The target is a bacterial periplasmic heavy metal sensor, possibly one domain of it: MEDGAGSFGVRRPLRFMAHRLELREEQVAELAAILDEMKTERAQAAVDHRRSVGVFADALAGEAFDEKAALEAAASRVKSAERLRDAVVRTLKRTHALLDADQRKQLAYLLRSGQLTI

The starting nanobody, numbered sequentially along its chain: EVQLQASGGGLVQAGGSLRLSCAASGSIFDLYTMAWYRQSPGKERELVAKSSILGTSYADSVKGRFTISNDAAKNTVDLQMNSLKPEDTAVYYCNAADPVFSIPDDPDDSVWGQGTQVTVSS

Predicted starting complex, target first:
């Protein structure tokens, strides 16, 4: 019935949660959007990390170590990590708001039992 | 794409220590939830320790004895196991998953390394 043809990497957790939490169709659509946005944030963090590797490599390649560039790249990596942490917490907050009390209890159980991880 | 290889298992006397390492290909730190699981014969695989952008956590049975950490020089996620007990005997597996709402039992939703045997004798 529902195709679940959303973005790659979201389909399996979405279908698992929809079943185990007994989500309504409207909730499934909202959760799909929440998970897609989280996936986008992780992809951006991966890009930021790859870019910083290039800056560190350039800082090391010359006769003199480019300390200013290295410090700026390191600071950028810290900001990227903080942004990713905030995105994870925001995903949890939006999921909590989406669910009713019984669904929240079931989600908490899945997390404590390790059947679903964060 | 990431690949994982666990190593460091072996035979040790009760009270001893071992350090397991999970070597990773590619950048994984902060981008994934990294975890160590273990499985004893006839039992289900259980979470031992995990590390993510949110911090670390441990199973109650290993708190105070085991420490998960990243080793940037070796690009590994390590599990330091102290004060080992016979009940810690198991095959240990490392795992990498998305940082929120991953399903460890689904092989298409996370990445598993090959296991490494830890045997603790009395």
């Amino acid at each position: 019935m529902e195709d679940g043809a959303g973005s790659f990497g979201v389909r399996r957790p979405l279908r698992f949660m929809a079943h185990r939490l007994e989500l309504r169709e409207e909730q499934v659509a909202e959760l799909a959007a929440i998970l897609d946005e989280m996936k986008t944030e992780r992809a951006q963090a991966a890009v930021d990390h790859r870019r910083s590797v290039g800056v560190f490599a350039d800082a090391l390649a010359g006769e003199a170590f480019d300390e200013k560039a290295a410090l700026e790249a390191a600071a950028s990596r810290v900001k990227s990590a903080e942004r990713l942490r905030d995105a994870v917490v925001r995903t949890l907050k939006r999921t909590h708001a989406l669910l009713d009390a019984d669904q929240r209890k079931q989600l908490a159980y899945l997390l404590r039992s390790g059947q679903l991880t964060i | 794409e990431v690949q994982l290889q666990a190593s460091g298992g072996g035979l040790v006397q009760a009270g001893g220590s071992l350090r397991l390492s999970c070597a990773a290909s590619g950048s994984i730190f902060d981008l994934y939830t990294m975890a160590w699981y273990r499985q004893s014969p006839g039992k289900e695989r259980e979470l031992v320790a995990k590390s993510s952008i949110l911090g670390t956590s441990y199973a109650d049975s290993v708190k105070g004895r085991f420490t998960i950490s990243n080793d940037a020089a070796k690009n590994t996620v390590d599990l330091q196991m102290n004060s080992l007990k016979p009940e810690d005997t198991a095959v240990y597996y490392c795992n990498a998953a998305d940082p929120v709402f991953s399903i460890p039992d689904d092989p298409d939703d996370s990445v598993w390394g090959q296991g490494t045997q830890v045997t603790v004798s009395s």

All structures and changes in binding described here were computed, and none was measured.

## Mutant 1: I53L

I53L probably left the binder holding the target less tightly, according to the prediction, and the starting design remained the reference. In CDR2, I53 had rested against the target's A81 and R85. Leucine kept R85 but exchanged A81 for L84, while the binder's T33 picked up packing and a hydrogen bond with target I118. These contacts do not explain the loss, though isoleucine's branching close to the backbone may have fitted the helix surface better.

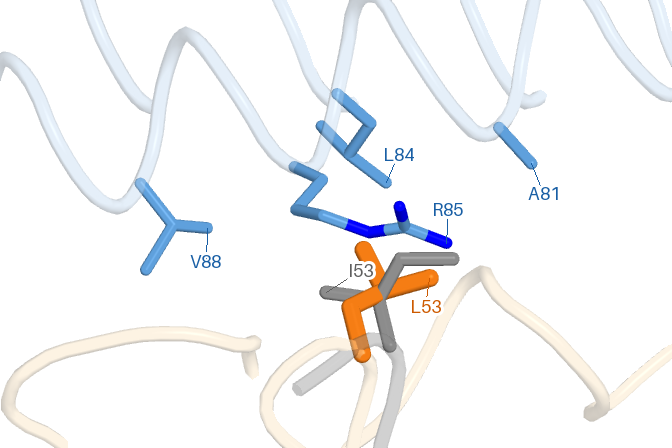
I53L beside target A81, L84, R85 and V88, with the old side chain in gray, the new one in orange and target residues in blue. Throughout, dashed lines are the polar contacts of just the one model drawn; only those that persist from model to model count as bonds in the text.

## Mutant 2: L31M

The L31M change seemed to hurt predicted binding and was dropped. L31, in CDR1, lay across the target's A45 and A46, and methionine kept both while extending to H49. Alanines offer a shallow nonpolar patch, which compact leucine may have covered at less cost than a longer, more flexible chain.

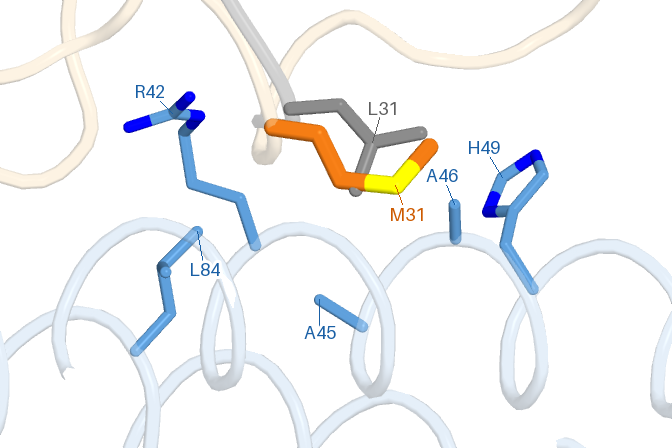
L31M with target R42, A45, A46, H49 and L84.

## Mutant 3: L31F

With L31F present, the binder's modelled hold loosened sharply, so leucine stayed. Like methionine, phenylalanine touched the target's A45, A46 and H49. Packing also appeared between binder T33 and target I118, binder D98 and target R42, and binder F101 and target L111. The longer list of contacts did not mean a better fit, and the rigid ring may have been too bulky for this patch.

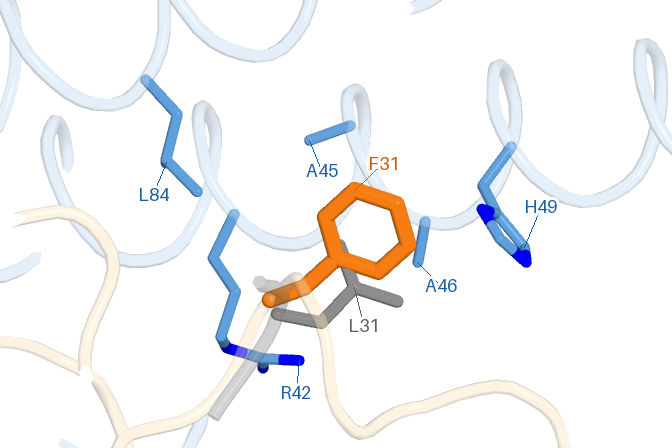
L31F with target R42, A45, A46, H49 and L84.

## Mutant 4: L54F

Against the reference, L54F came out far worse in the prediction and was discarded. L54 in CDR2 had made a nonpolar contact with the target's V88. The mutant could not be placed on the target reliably, so its contacts are unknown. One possibility is that a ring needed more room than the helix allowed.

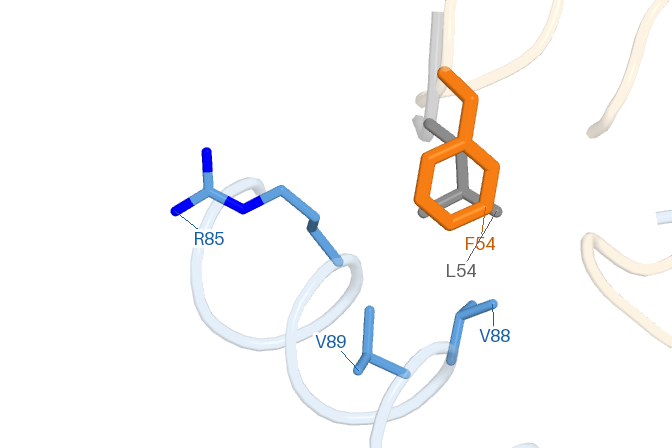
L54F with target R85, V88 and V89.

## Mutant 5: D108E

I'd call D108E neutral for predicted binding, and the reference was unchanged. Both aspartate and glutamate at this CDR3 position lay against the target's R12 and formed a salt bridge with it. Nearby, target T117 traded contact with binder P104 for binder T33, and binder F101 reached target L111. Arginine is long and flexible, which may be why an acid of either length served.

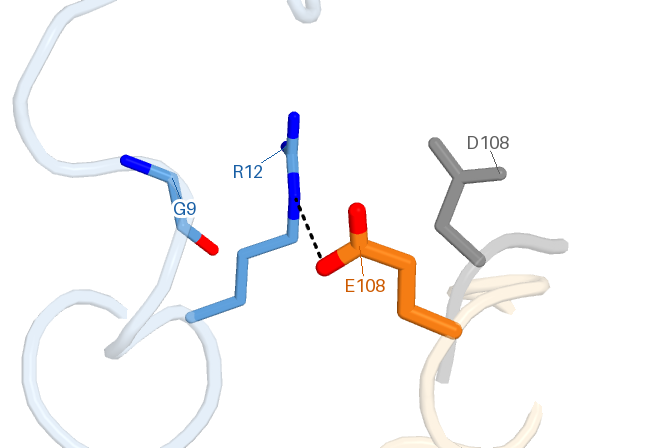
D108E with target G9 and R12.

## Mutant 6: L31E

L31E probably weakened binding a great deal, as modelled, and was not kept. Leucine had covered the target's A45 and A46, but with glutamate no dependable arrangement of the complex emerged. Alanines offer nothing to compensate a charge pulled out of water. Together with the methionine and phenylalanine mutants, this suggested that position 31 needed a compact nonpolar side chain.

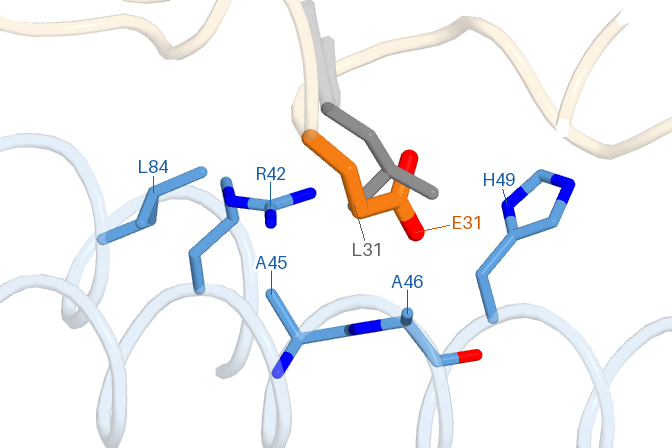
L31E with target R42, A45, A46, H49 and L84.

## Mutant 7: P104S

The P104S change appeared to harm computed binding, and proline was retained. P104 in CDR3 had leaned on the target's T117. Serine instead hydrogen-bonded to the backbone of target G114 and Q115, and its own backbone also bonded to Q115. Binder L54 and F101 gained target I118 and L111, respectively. Proline's stiffening of the loop may have been worth more than the new hydrogen bonds, which had to compete with water.

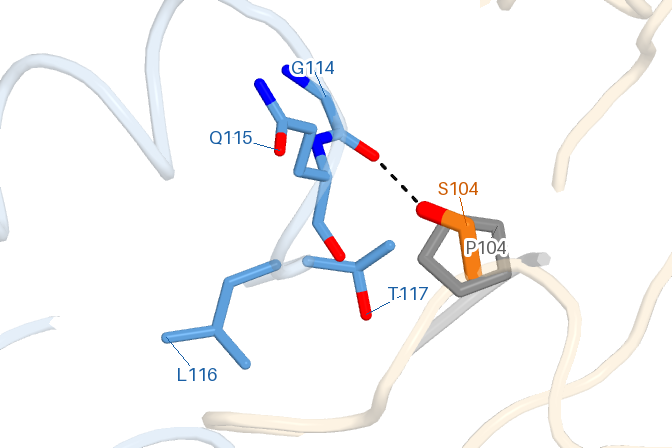
P104S with target G114, Q115, L116 and T117.

## Mutant 8: I103F

Once I103F was present, the predicted grip became much looser, and the edit was set aside. In CDR3, I103 sat against the target's R12, P13 and F16, as did the phenylalanine. The differences lay around it: binder S102 lost a hydrogen bond to target T117, binder P104 left T117, and binder D108 stopped packing against target R12. New contacts from binder T33 to target T117 and binder F101 to target L111 did not compensate. The larger ring may have displaced its own loop.

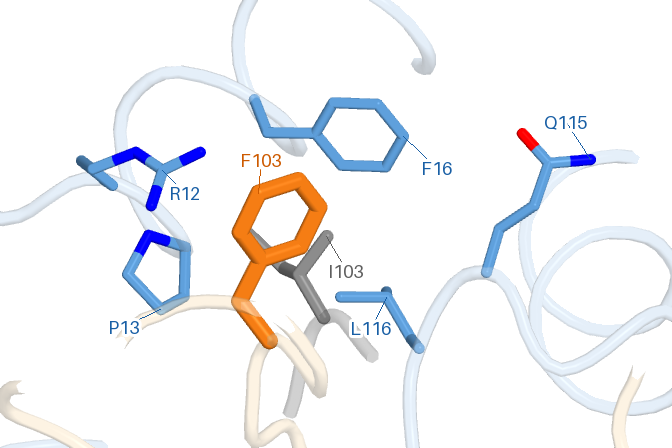
I103F with target R12, P13, F16, Q115 and L116.

## Mutant 9: F101P

The prediction put F101P far below the reference, which therefore stood. F101 in CDR3 had filled a largely nonpolar pocket formed by the target's M17, L92, T95, L107, L116 and I118, and its backbone had hydrogen-bonded to that of target T117. The mutant gave no trustworthy bound structure. Proline removes the ring, lacks a backbone NH and restricts the loop, so this edit could not show which loss mattered most.

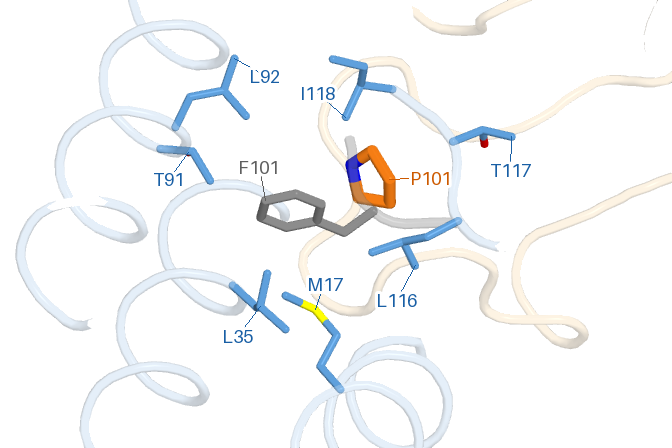
F101P laid onto the reference's pose, with target M17, L35, T91, L92, L116, T117 and I118.

## Mutant 10: P99L

I'd call P99L a winner for predicted binding, and it became the reference. P99 in CDR3 had touched the target's R42 and V88. Leucine kept V88 and replaced R42 with L84, placing it against a nonpolar stretch of helix. In CDR2, the binder's I53 moved from target A81 to L84, and L54 gained target I118. The benefit plausibly came from a better-filled hydrophobic cluster around L84 and V88, though a freer backbone could also have contributed.

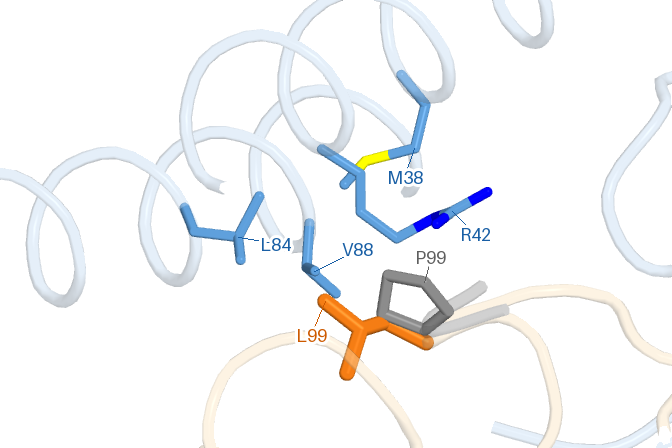
P99L with target M38, R42, L84 and V88.

## Mutant 11: D106Y

Added to the P99L reference, D106Y probably made the modelled binding much weaker, and it went no further. D106 in CDR3 had both packed against the target's R12 and formed a salt bridge with it, whereas tyrosine kept only the packing. Binder Y32 and D98 also lost target F8, and target I118 exchanged binder L54 for F101. Losing the charge pair was the likeliest cause, since a neutral ring is a poor substitute for a carboxylate beside arginine.

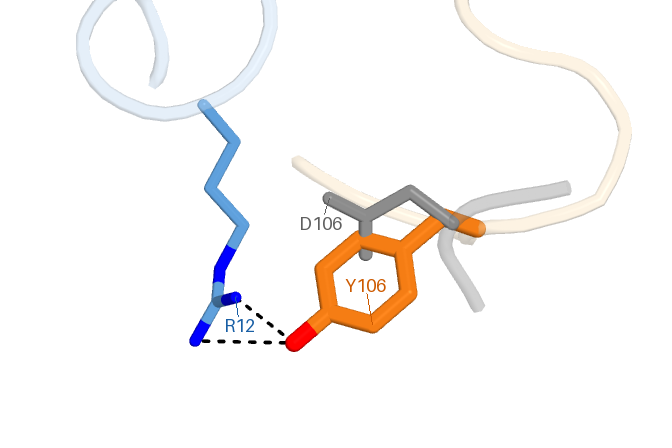
D106Y with target R12.

## Mutant 12: V100S

The V100S change seemed to help computed binding, and it joined P99L in the reference. V100 in CDR3 had contacted the target's M38 and I118, while serine lay against K39. The binder's L31 backbone gained a hydrogen bond to target R42, and framework Y37 both touched target G114 and hydrogen-bonded to its backbone. Binder Y32 and D98 lost target F8, and binder L54 lost target I118. A small polar residue may have suited the neighboring lysine and let the binder settle differently.

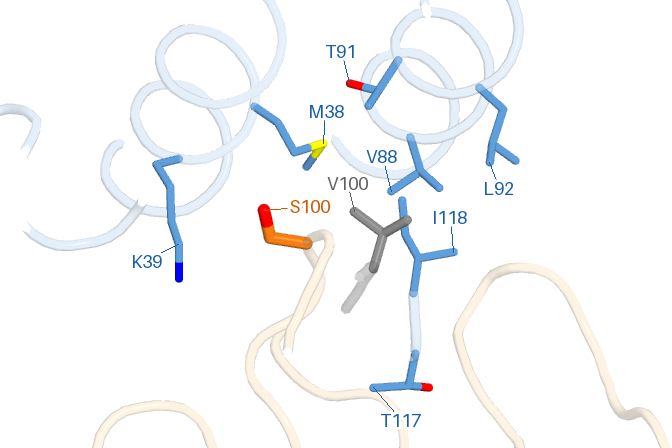
V100S with target M38, K39, V88, T91, L92, T117 and I118.

## Mutant 13: Y32I

With Y32I in place, the binder's expected hold slackened greatly, and tyrosine stayed. By this point Y32 in CDR1 only grazed the target's R42, and isoleucine did the same. Elsewhere, binder D98 lost its salt bridge to target K39, I53 lost target L84, and F101 lost target T91. Binder S100 and F101 gained target M38 and L111, respectively. The effect looked indirect, perhaps because branching near the backbone disturbed CDR1 and the loops beside it.

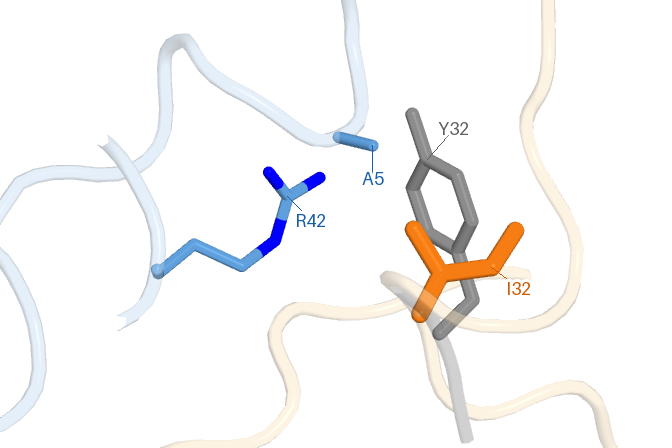
Y32I with target A5 and R42.

## Mutant 14: Y32L

Y32L was predicted to be about equivalent to the reference and was not adopted. Leucine, like tyrosine, made only glancing contact with the target's R42, and no contacts changed elsewhere. The aromatic ring and hydroxyl thus appeared dispensable. Since leucine and isoleucine are the same size, their different outcomes pointed to side-chain shape.

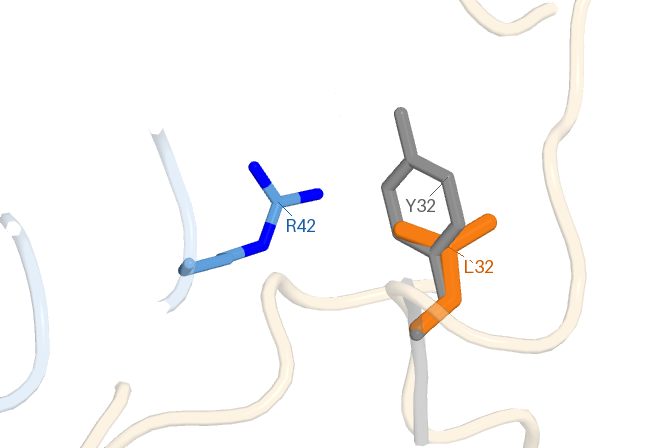
Y32L with target R42.

## Mutant 15: Y32E

I'd call Y32E a heavy loser for predicted binding, and the reference stood. An acid might have paired with the target's R42, which tyrosine had brushed, but the complex could not be modelled with any certainty. Across these mutants, position 32 seemed to support the binder's own loop structure, tolerating tyrosine or leucine but neither early branching nor a negative charge.

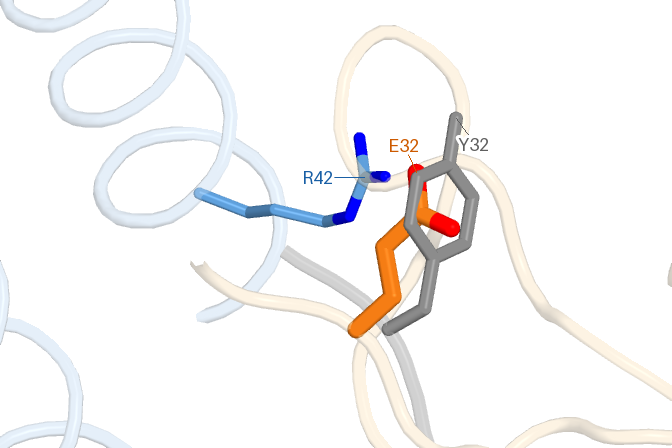
Y32E laid onto the reference's pose, with target R42.

## Mutant 16: S102T

S102T probably left the binder attached more tightly, by prediction, and it was carried forward with P99L and V100S. Both serine and threonine at this CDR3 position made a backbone-to-backbone hydrogen bond with the target's T117. Binder T33 and A97 now packed against T117, while binder P104 withdrew from target L116 and T117. Binder D109 also gained a salt bridge to target K39. Threonine favors an extended backbone and may have steadied the pairing with the target's C-terminal tail.

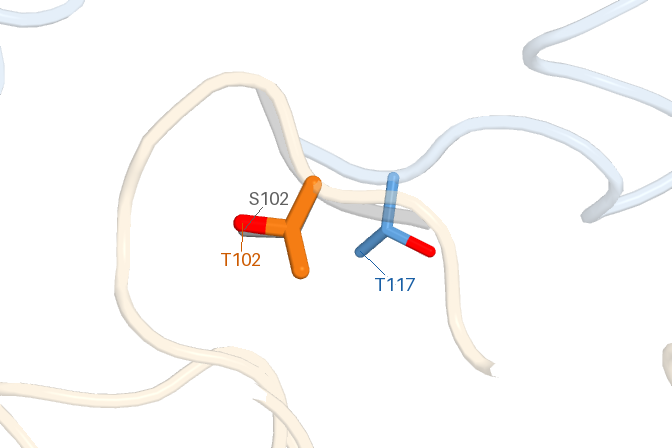
S102T with target T117.

## The resulting design

The best design combined P99L, V100S and S102T, all in CDR3. It was predicted to bind far better than the start, with a confidently modelled interface.

Its sequence: EVQLQASGGGLVQAGGSLRLSCAASGSIFDLYTMAWYRQSPGKERELVAKSSILGTSYADSVKGRFTISNDAAKNTVDLQMNSLKPEDTAVYYCNAADLSFTIPDDPDDSVWGQGTQVTVSS

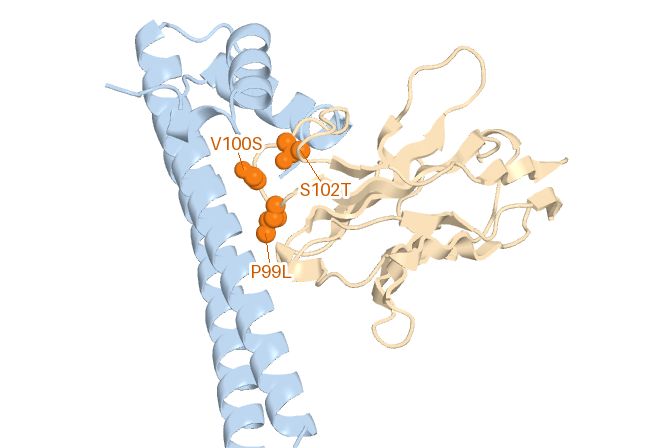
The final complex, with the target in pale blue, the binder in pale orange and the side chains that differ from the start as orange spheres.

## What this target wants from a binder

The predictions favored an interface centered on CDR3. The binder's F101 appeared to be the anchor, with its ring among the target's M17, L35, T91, L92, T95, L107, L111, L116 and I118. Next to it, they favored threonine at 102, pairing with the backbone of target T117, isoleucine at 103 against target R12, P13 and F16, and proline at 104.

On the target's helices, they favored medium-sized aliphatic side chains: binder I53, L54 and L99 around target L84, R85 and V88, and binder L31 over target A45 and A46. Serine did better than valine at binder position 100, and either tyrosine or leucine served at 32.

The target's basic residues were met by binder acids. D106 paired with target R12, as did either aspartate or glutamate at 108. Binder D98 paired with target K39 and R42, and binder D109 with K39, although neither acid was tested by an edit.

The predictions argued against phenylalanine at binder positions 31, 54 and 103, glutamate at 31 and 32, isoleucine at 32, proline at 101 and tyrosine at 106. They also disfavored, less strongly, methionine at 31, leucine at 53 and serine at 104. Several of these mutants gained contacts and still fared worse, so the predictions favored side chains that fitted their surroundings over those that merely touched more of the target.